# A minibinder at the surface of a GCN5 N-acetyltransferase

The target was a GCN5 N-acetyltransferase from *Novosphingobium*. Its binding site spanned exposed strands and neighbouring loops, where hydrophobic side chains lay among acidic ones. All structures and effects on binding described here were predicted by computation, and none was measured.

Target sequence: MFIRTERLFLRPGWPEDLEDIFEALNSDAVPRTLTVPGLPRSLGEVRALLEGERDQRLPQFMIYLRAPGGARLVGHIGLVAGERGEVELVYWIKGRFCGLGFAREAVRAMLDHARALGHHRIVAYEPLDSESDARVLLAAGFEDSFRIEERFSAARGEAVAVHCYEAPLEWRAMPPVGRVAYERSSAQPLSA

Starting binder sequence: HFYLSKGSVYPFIKDYKKPVKETPPNITLPITADGKTYEAKAAVLRLSSGNVLVKFQLKDNEIVSEEEALKIAKEILKALQ

A model of the two together, with the target as the first chain:
């Protein structure tokens, strides 16, 4: 399954991606906002993920920037099963590609895809000490659920406090909640 | 340690020993600190370190100083004991 956006191309990871994925995951390019409990660190672990069975309802996509000289790896986006039966969106963008709107573009495309797959609700977790990543989620259509948790982050090697965002995908079942004219009151723009 | 963007702040309360009840989502609490009453949406988490994290947002995204935010957080914890 391939997803094309204005600037990006989302596709499954393939065996030929092995070295690029391994380098990205073992460099400082992986953002500190990534709160997953485990990361593949060796070539063998990355190969196992690329060769493993895939759940079609929980897709994993490599993010590529389309460019005249060929596609360039930007990052990864995927859906994973959460502990409470929730479907969690997880993504990372390589540091040199941050701040260019690619994360928002990829997240919006994944939410549209998740809706097409029949998901009714997606969650995402961001560290409380991260100022920029909440902007991406809010701009893509997530809302602050006002839940906080402590999760182990393999990227940081420690437990981190995170807050939960959620994106309802049942567009037919949910009119704008009590909003009369404007942006959601909890979504003030950040100057940074 | 405090972020005031969007009206949400995250003070840490060190070594808070009293029990803390979990806050239901989307519940606002009336909080009085230094004679002023606020309406606060709050979430509270006891960390594995033993510290307590208080996330709160004031009505209409009212902005307060870090000193005021800590006082409000302590009053939230008292209300949730």
């Amino acid at each position: 399954m391939f997803i094309r956006t204005e600037r990006l191309f989302l596709r499954p990871g393939w065996p030929e991606d092995l070295e690029d994925i391994f380098e990205a995951l073992n460099s400082d390019a992986v953002p500190r906002t990534l709160t997953v409990p485990g990361l593949p660190r060796s070539l063998g672990e990355v190969r196992a993920l690329l060769e493993g069975e895939r759940d079609q309802r929980l897709p994993q996509f490599m993010i590529y920037l389309r460019a005249p000289g060929g596609a360039r790896l930007v990052g990864h986006i995927g859906l994973v099963a959460g502990e409470r039966g929730e479907v969690e969106l997880v993504y990372w963008i390589k540091g040199r590609f941050c701040g260019l709107g690619f994360a928002r573009e990829a997240v919006r495309a994944m939410l549209d895809h998740a809706r097409a797959l029949g998901h009714h609700r997606i969650v995402a977790y961001e560290p409380l000490d991260s100022e920029s990543d909440a902007r991406v989620l809010l701009a893509a259509g997530f809302e602050d659920s006002f839940r906080i948790e402590e999760r182990f982050s393999a990227a940081r090697g420690e437990a981190v406090a995170v807050h939960c965002y959620e994106a309802p995908l049942e567009w037919r079942a949910m009119p704008p909640v009590g909003r009369v004219a404007y942006e959601r009151s909890s979504a003030q723009p950040l100057s940074a | 340690h405090f972020y005031l963007s969007k009206g949400s702040v995250y003070p840490f309360i060190k070594d808070y020993k009293k029990p803390v009840k979990e806050t239901p989502p989307n519940i606002t609490l009336p909080i009085t600190a230094d004679g002023k009453t606020y309406e606060a949406k709050a979430a509270v988490l006891r960390l594995s370190s033993g510290n307590v994290l208080v996330k709160f947002q004031l009505k209409d995204n009212e902005i307060v100083s870090e000193e005021e935010a800590l006082k409000i957080a302590k009053e939230i914890l008292k209300a949730l004991q």

The binder had 81 residues, so every residue numbered above 100 here belongs to the target. At the start, the binder's fourth and fifth strands covered Phe146 and Ile148, its Lys55 formed a salt bridge with Asp144, and its Ser48 hydrogen-bonded to Glu150. Each candidate was made from, and compared with, the best design up to that point, called the parent sequence.

## The surface around target Phe146

The first candidate, with threonine in place of Pro11 and alanine in place of Asn26, was predicted to bind better. In a binder loop, Ala26 rested against Phe146, where asparagine had made no lasting contact. Position 11, on the second strand, had no stable partner before or after, but nearby Ser8 now met Phe146 and Tyr10 hydrogen-bonded to the Leu128 backbone. Removing proline may have regularised that strand, although neither edit was tested alone. Both were carried forward.

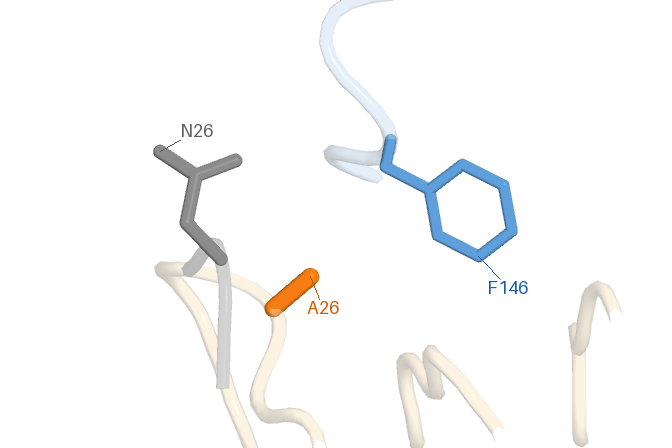
Alanine (orange) in place of Asn26 (gray) beside target Phe146 (blue), with the old binder laid onto the new pose. Each close-up shows one of several predicted models, with close polar atoms joined by dashes; the discussion ignores those that don't recur across predictions.

With serine in place of Ala43 and arginine in place of Lys55, the design was predicted to bind worse. Both new strand residues hydrogen-bonded to the Phe146 backbone, and the Asp144 salt bridge survived, but position 43 lost Ile148 and position 55 lost His163. The added polar bonds perhaps failed to repay the lost packing, and the edits were dropped.

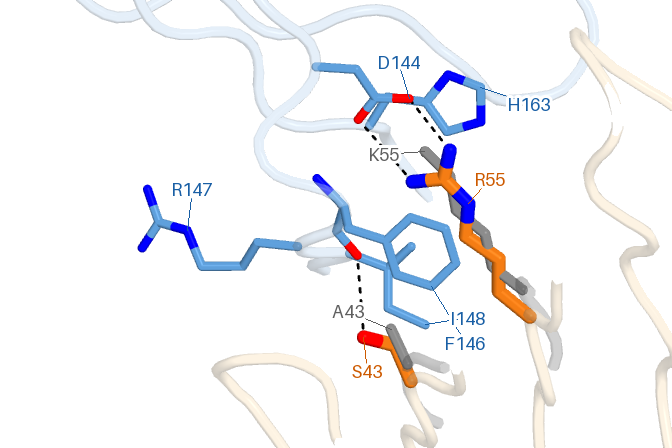
Arginine in place of Lys55 and serine in place of Ala43, with target Asp144, Phe146, Ile148 and His163.

Asparagine in place of Pro25 gave a candidate predicted to bind better. Proline had had no regular partner, whereas Asn25 lay against Arg147, and neighbouring Pro24 gained a backbone-to-backbone hydrogen bond with Ile148. Freed from one proline ring, the loop could plausibly settle along the target strand. This became the parent sequence.

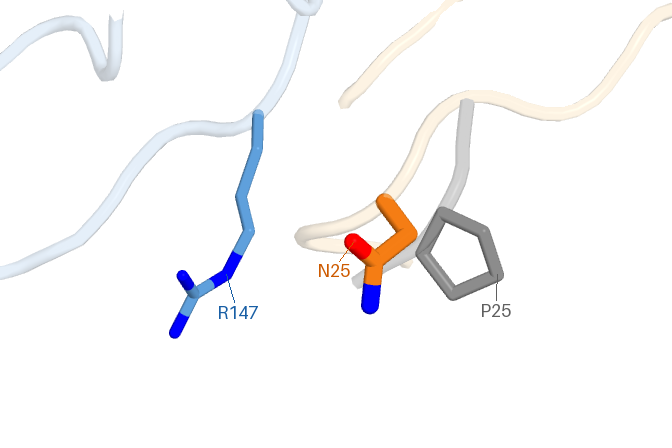
Asparagine in place of Pro25, beside target Arg147.

## The binder's first strand and the Pro24 loop

A candidate carrying arginine in place of Leu4 and leucine in place of Lys14 was predicted to bind better. Leu4 had not engaged the target, but Arg4 formed a salt bridge with Asp133 and hydrogen-bonded to the backbone of Leu128, Asp129 and Ser130. Binder Phe2 also came against Leu128. Arginine's positive guanidinium group suits an acidic loop with exposed carbonyls, and position 14 stayed out of contact, so Arg4 was the likelier contributor, though it was not isolated. Both edits joined the parent sequence.

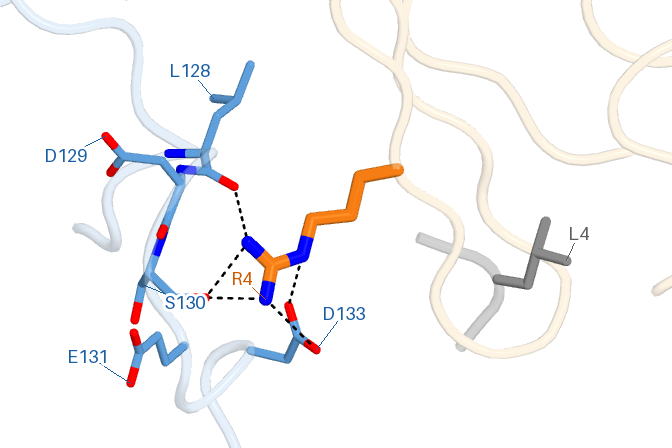
Arginine in place of Leu4 near target Leu128, Asp129, Ser130 and Asp133, with the old binder laid onto the new pose.

When tyrosine stood in place of both Arg4 and Lys6, the binder was predicted to bind worse. Tyr4 touched Glu131, and Tyr6 reached Glu131, Arg135 and Leu138, but the arginine network and the hydrogen bond from Lys6 to the Asp133 backbone were gone. Neutral rings seemed a poor exchange for positive charges here, and neither was kept.

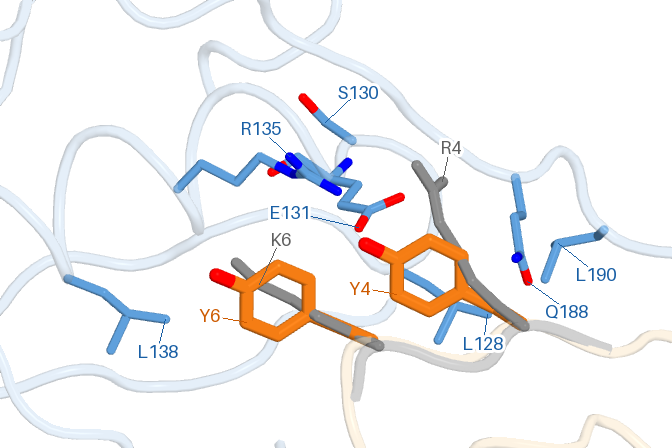
Tyrosines in place of Arg4 and Lys6 near target Glu131, Arg135 and Leu138, with the old binder laid onto the new pose.

The candidate with tyrosine in place of Pro24 was predicted to bind worse. Position 24 lost its backbone bond to Ile148, and Lys55 its packing on the same residue, although Asn25 and Ala26 found new hydrogen bonds to the target backbone. Proline, which was retained, may have held the loop in a more favourable shape.

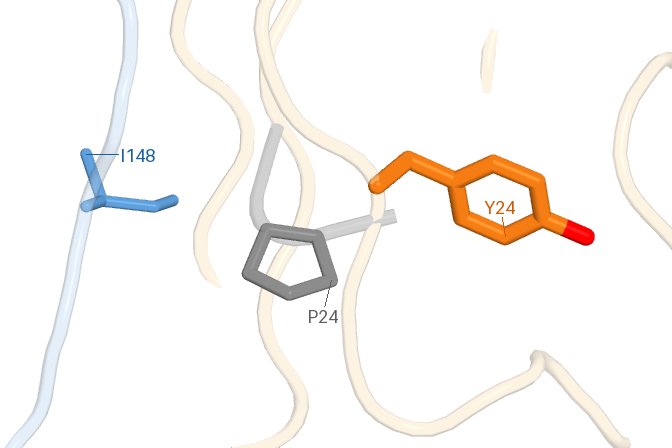
Tyrosine in place of Pro24, beside target Ile148.

## The strands facing target Leu128 and Ile148

Tryptophan in place of Phe2, together with valine in place of Leu53, left predicted binding about the same. Trp2 kept the Leu128 contact and added Asp129, while Val53 still spanned Leu128 and Ile148. Both edits preserved hydrophobic character, which may explain the tolerance. The parent sequence was unchanged.

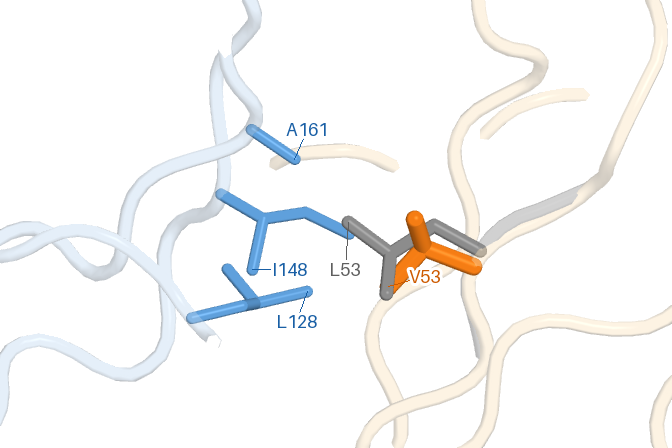
Valine in place of Leu53, with target Leu128, Ile148 and Ala161.

With glutamine in place of Leu45, the design was predicted to bind far worse. Either fourth-strand residue touched Ile148 and Glu149, so the contacts alone did not explain the loss. One possibility is the cost of stripping water from an amide pressed against isoleucine. Leucine stayed.

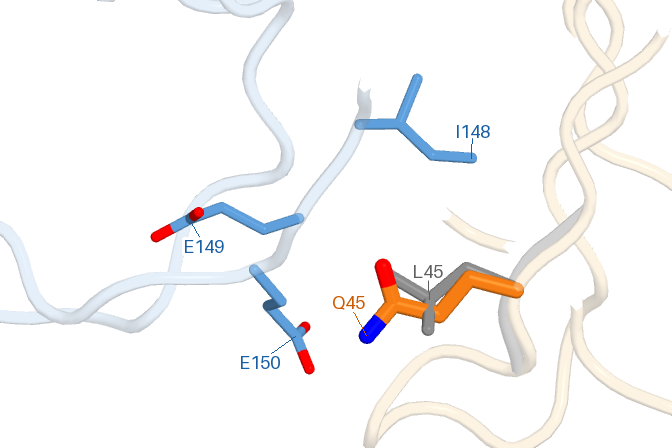
Glutamine in place of Leu45, with target Ile148, Glu149 and Glu150.

Phenylalanine in place of Arg4 and proline in place of Leu47 produced a candidate predicted to bind far worse. Phe4 only grazed Leu128 and made none of arginine's polar bonds. Leu47 had rested on Glu150 and Ala161, whereas Pro47 scarcely reached Glu150. Phe2 and Ile13 also left Leu128, and Leu53 left Ile148. Proline may have distorted the fourth strand, but the effects of the two discarded edits could not be separated.

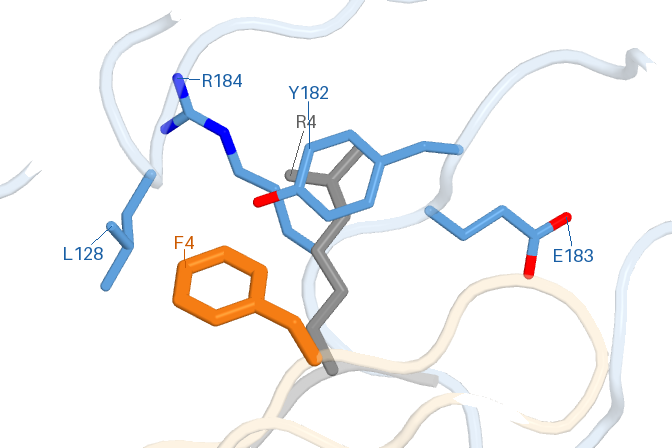
Phenylalanine in place of Arg4 with target Leu128, Tyr182, Glu183 and Arg184, the old binder laid onto the new pose.

A binder with threonine in place of Arg4 and leucine in place of Pro24 was predicted to bind worse. Leu24 preserved the backbone bond to Ile148, but the short Thr4 merely brushed Leu128. This pointed to the missing arginine network, without excluding a cost from losing proline's rigidity. Neither edit was adopted.

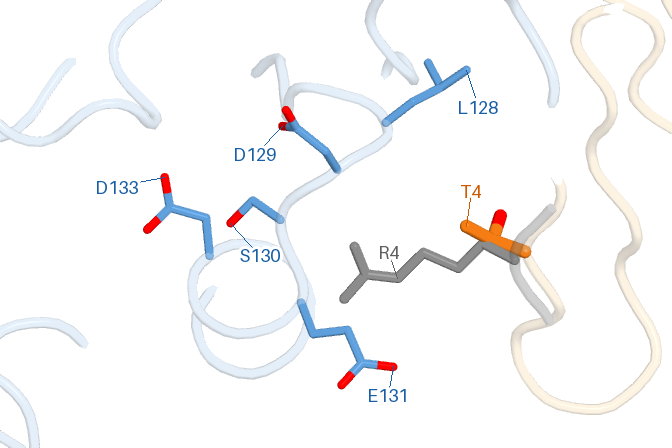
Threonine in place of Arg4, with target Leu128, Asp129, Ser130 and Asp133.

## The flanking contacts and the central strands

Leucine in place of Lys6 made little difference to predicted binding. This first-strand position traded Asp133 for Glu131 and Arg135, while Arg4 exchanged its bonds to Asp129 and Ser130 for Glu126 and His163. Gains and losses apparently balanced, and lysine remained.

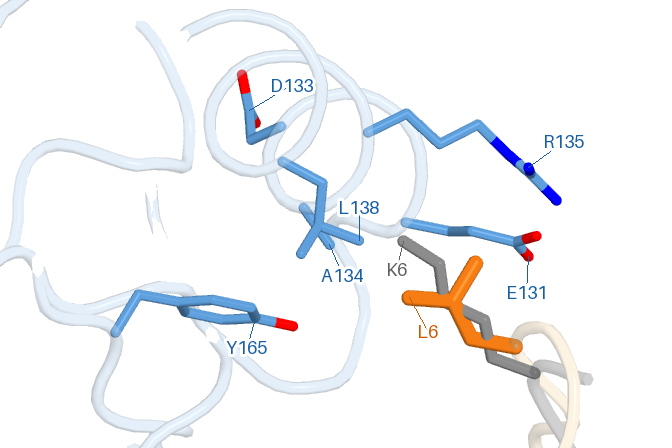
Leucine in place of Lys6, with target Glu131, Asp133 and Arg135.

The candidate combining isoleucine in place of Leu47 with tyrosine in place of Lys55 was predicted to bind far worse and was set aside. It could not be placed reliably on the target, so its contacts were unknown. Tyrosine cannot reproduce lysine's salt bridge to Asp144, and branched isoleucine might fit differently against Glu150 and Ala161; either could have mattered.

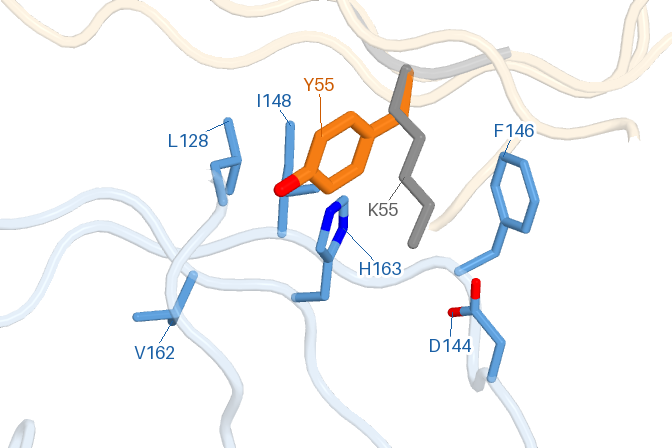
Tyrosine in place of Lys55 near target Asp144, Phe146, Ile148 and His163, with the variant laid onto the earlier design's pose.

With tyrosine in place of Ala26, the design was predicted to bind about as well as before. Both residues leaned on Phe146, and the larger ring brought no evident advantage, so alanine was retained.

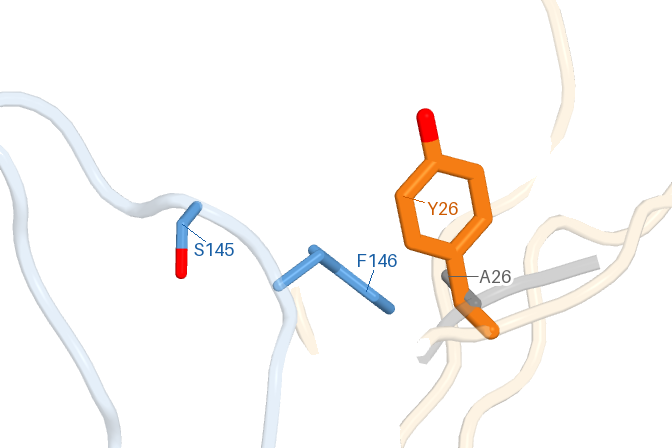
Tyrosine in place of Ala26, beside target Ser145 and Phe146.

Lysine in place of Leu53, paired with histidine in place of Gln57, gave a design predicted to bind far worse. In the parent sequence, Leu53 covered Leu128 and Ile148 and Gln57 met Phe146, but no dependable arrangement emerged for the candidate. A charge between hydrophobic side chains was a plausible cause, though histidine may have contributed. Both edits were rejected.

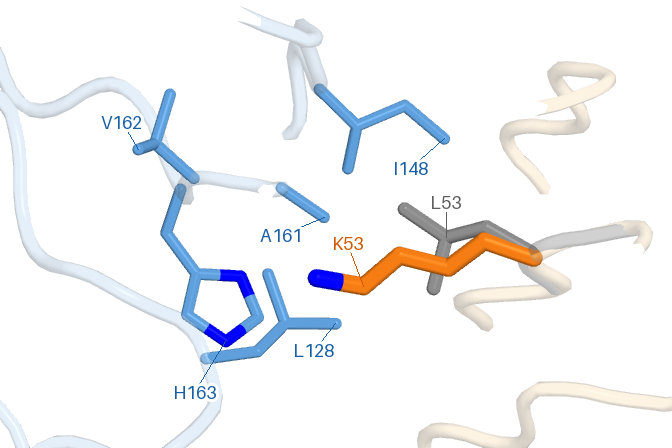
Lysine in place of Leu53 near target Leu128, Ile148 and His163, with the variant laid onto the earlier design's pose.

A candidate with lysine in place of Leu47 was predicted to bind worse and was not kept. Lys47 still touched Glu150 but formed no salt bridge and lost Ala161. Despite the nearby acid, the position appeared to reward leucine's nonpolar fit.

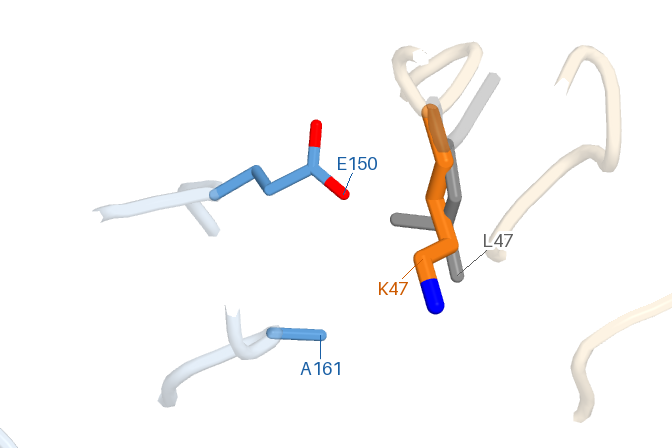
Lysine in place of Leu47, with target Glu150 and Ala161.

Predicted binding was essentially unchanged by isoleucine in place of Lys6 and glycine in place of Ala26. Position 6 moved from Asp133 to Glu131, Gly26 hardly met Phe146, and Arg4 again turned towards Glu126 and His163. The result suggested latitude at both positions, and the parent sequence stood.

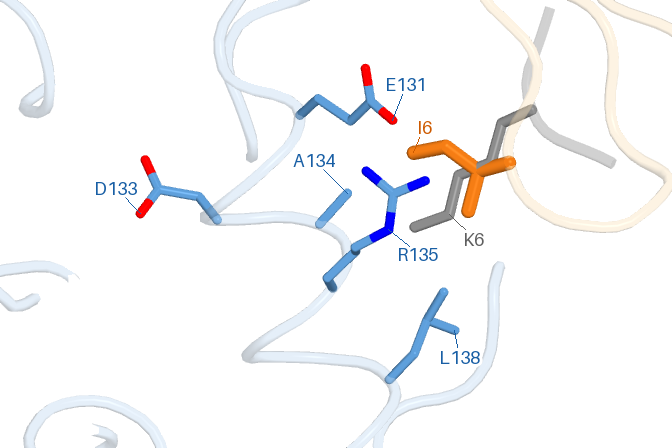
Isoleucine in place of Lys6, with target Glu131, Asp133 and Arg135.

## The interface as a whole

The best design was the fourth candidate, carrying Arg4, Thr11, Leu14, Asn25 and Ala26. It was predicted to bind far better than the start, and its interface was modelled with confidence.

Final binder sequence: HFYRSKGSVYTFILDYKKPVKETPNAITLPITADGKTYEAKAAVLRLSSGNVLVKFQLKDNEIVSEEEALKIAKEILKALQ

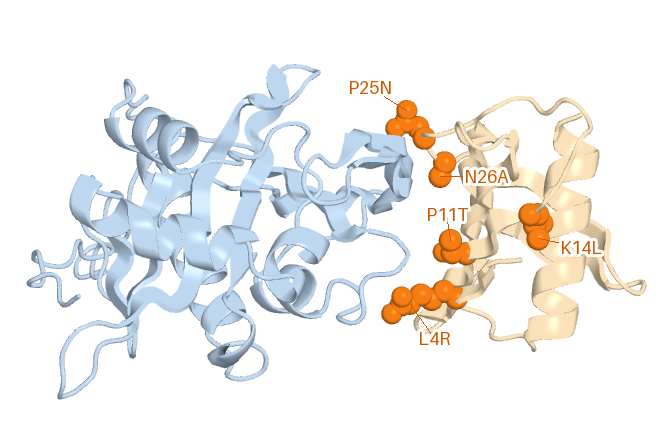
The final complex, with the target pale blue, the binder pale orange and side chains that differ from the start as orange spheres.

The predictions favoured a hydrophobic centre, with binder Leu45, Leu47 and an aliphatic residue at 53 covering target Leu128, Ile148 and Ala161. Around it they favoured positive side chains: arginine at 4 for Asp133 and the adjoining backbone, and lysine at 55 for Asp144 and His163. The evidence at 4, 53 and 55 came only from paired edits. Along target Arg147 and Ile148, the preferred loop had proline at 24 and asparagine at 25, while positions 2, 6 and 26 tolerated some variation.

The predictions argued most directly against glutamine at 45, lysine at 47 and tyrosine at 24. Paired edits also cautioned against replacing Arg4 or Lys55, and against serine at 43, proline at 47 or a charge at 53.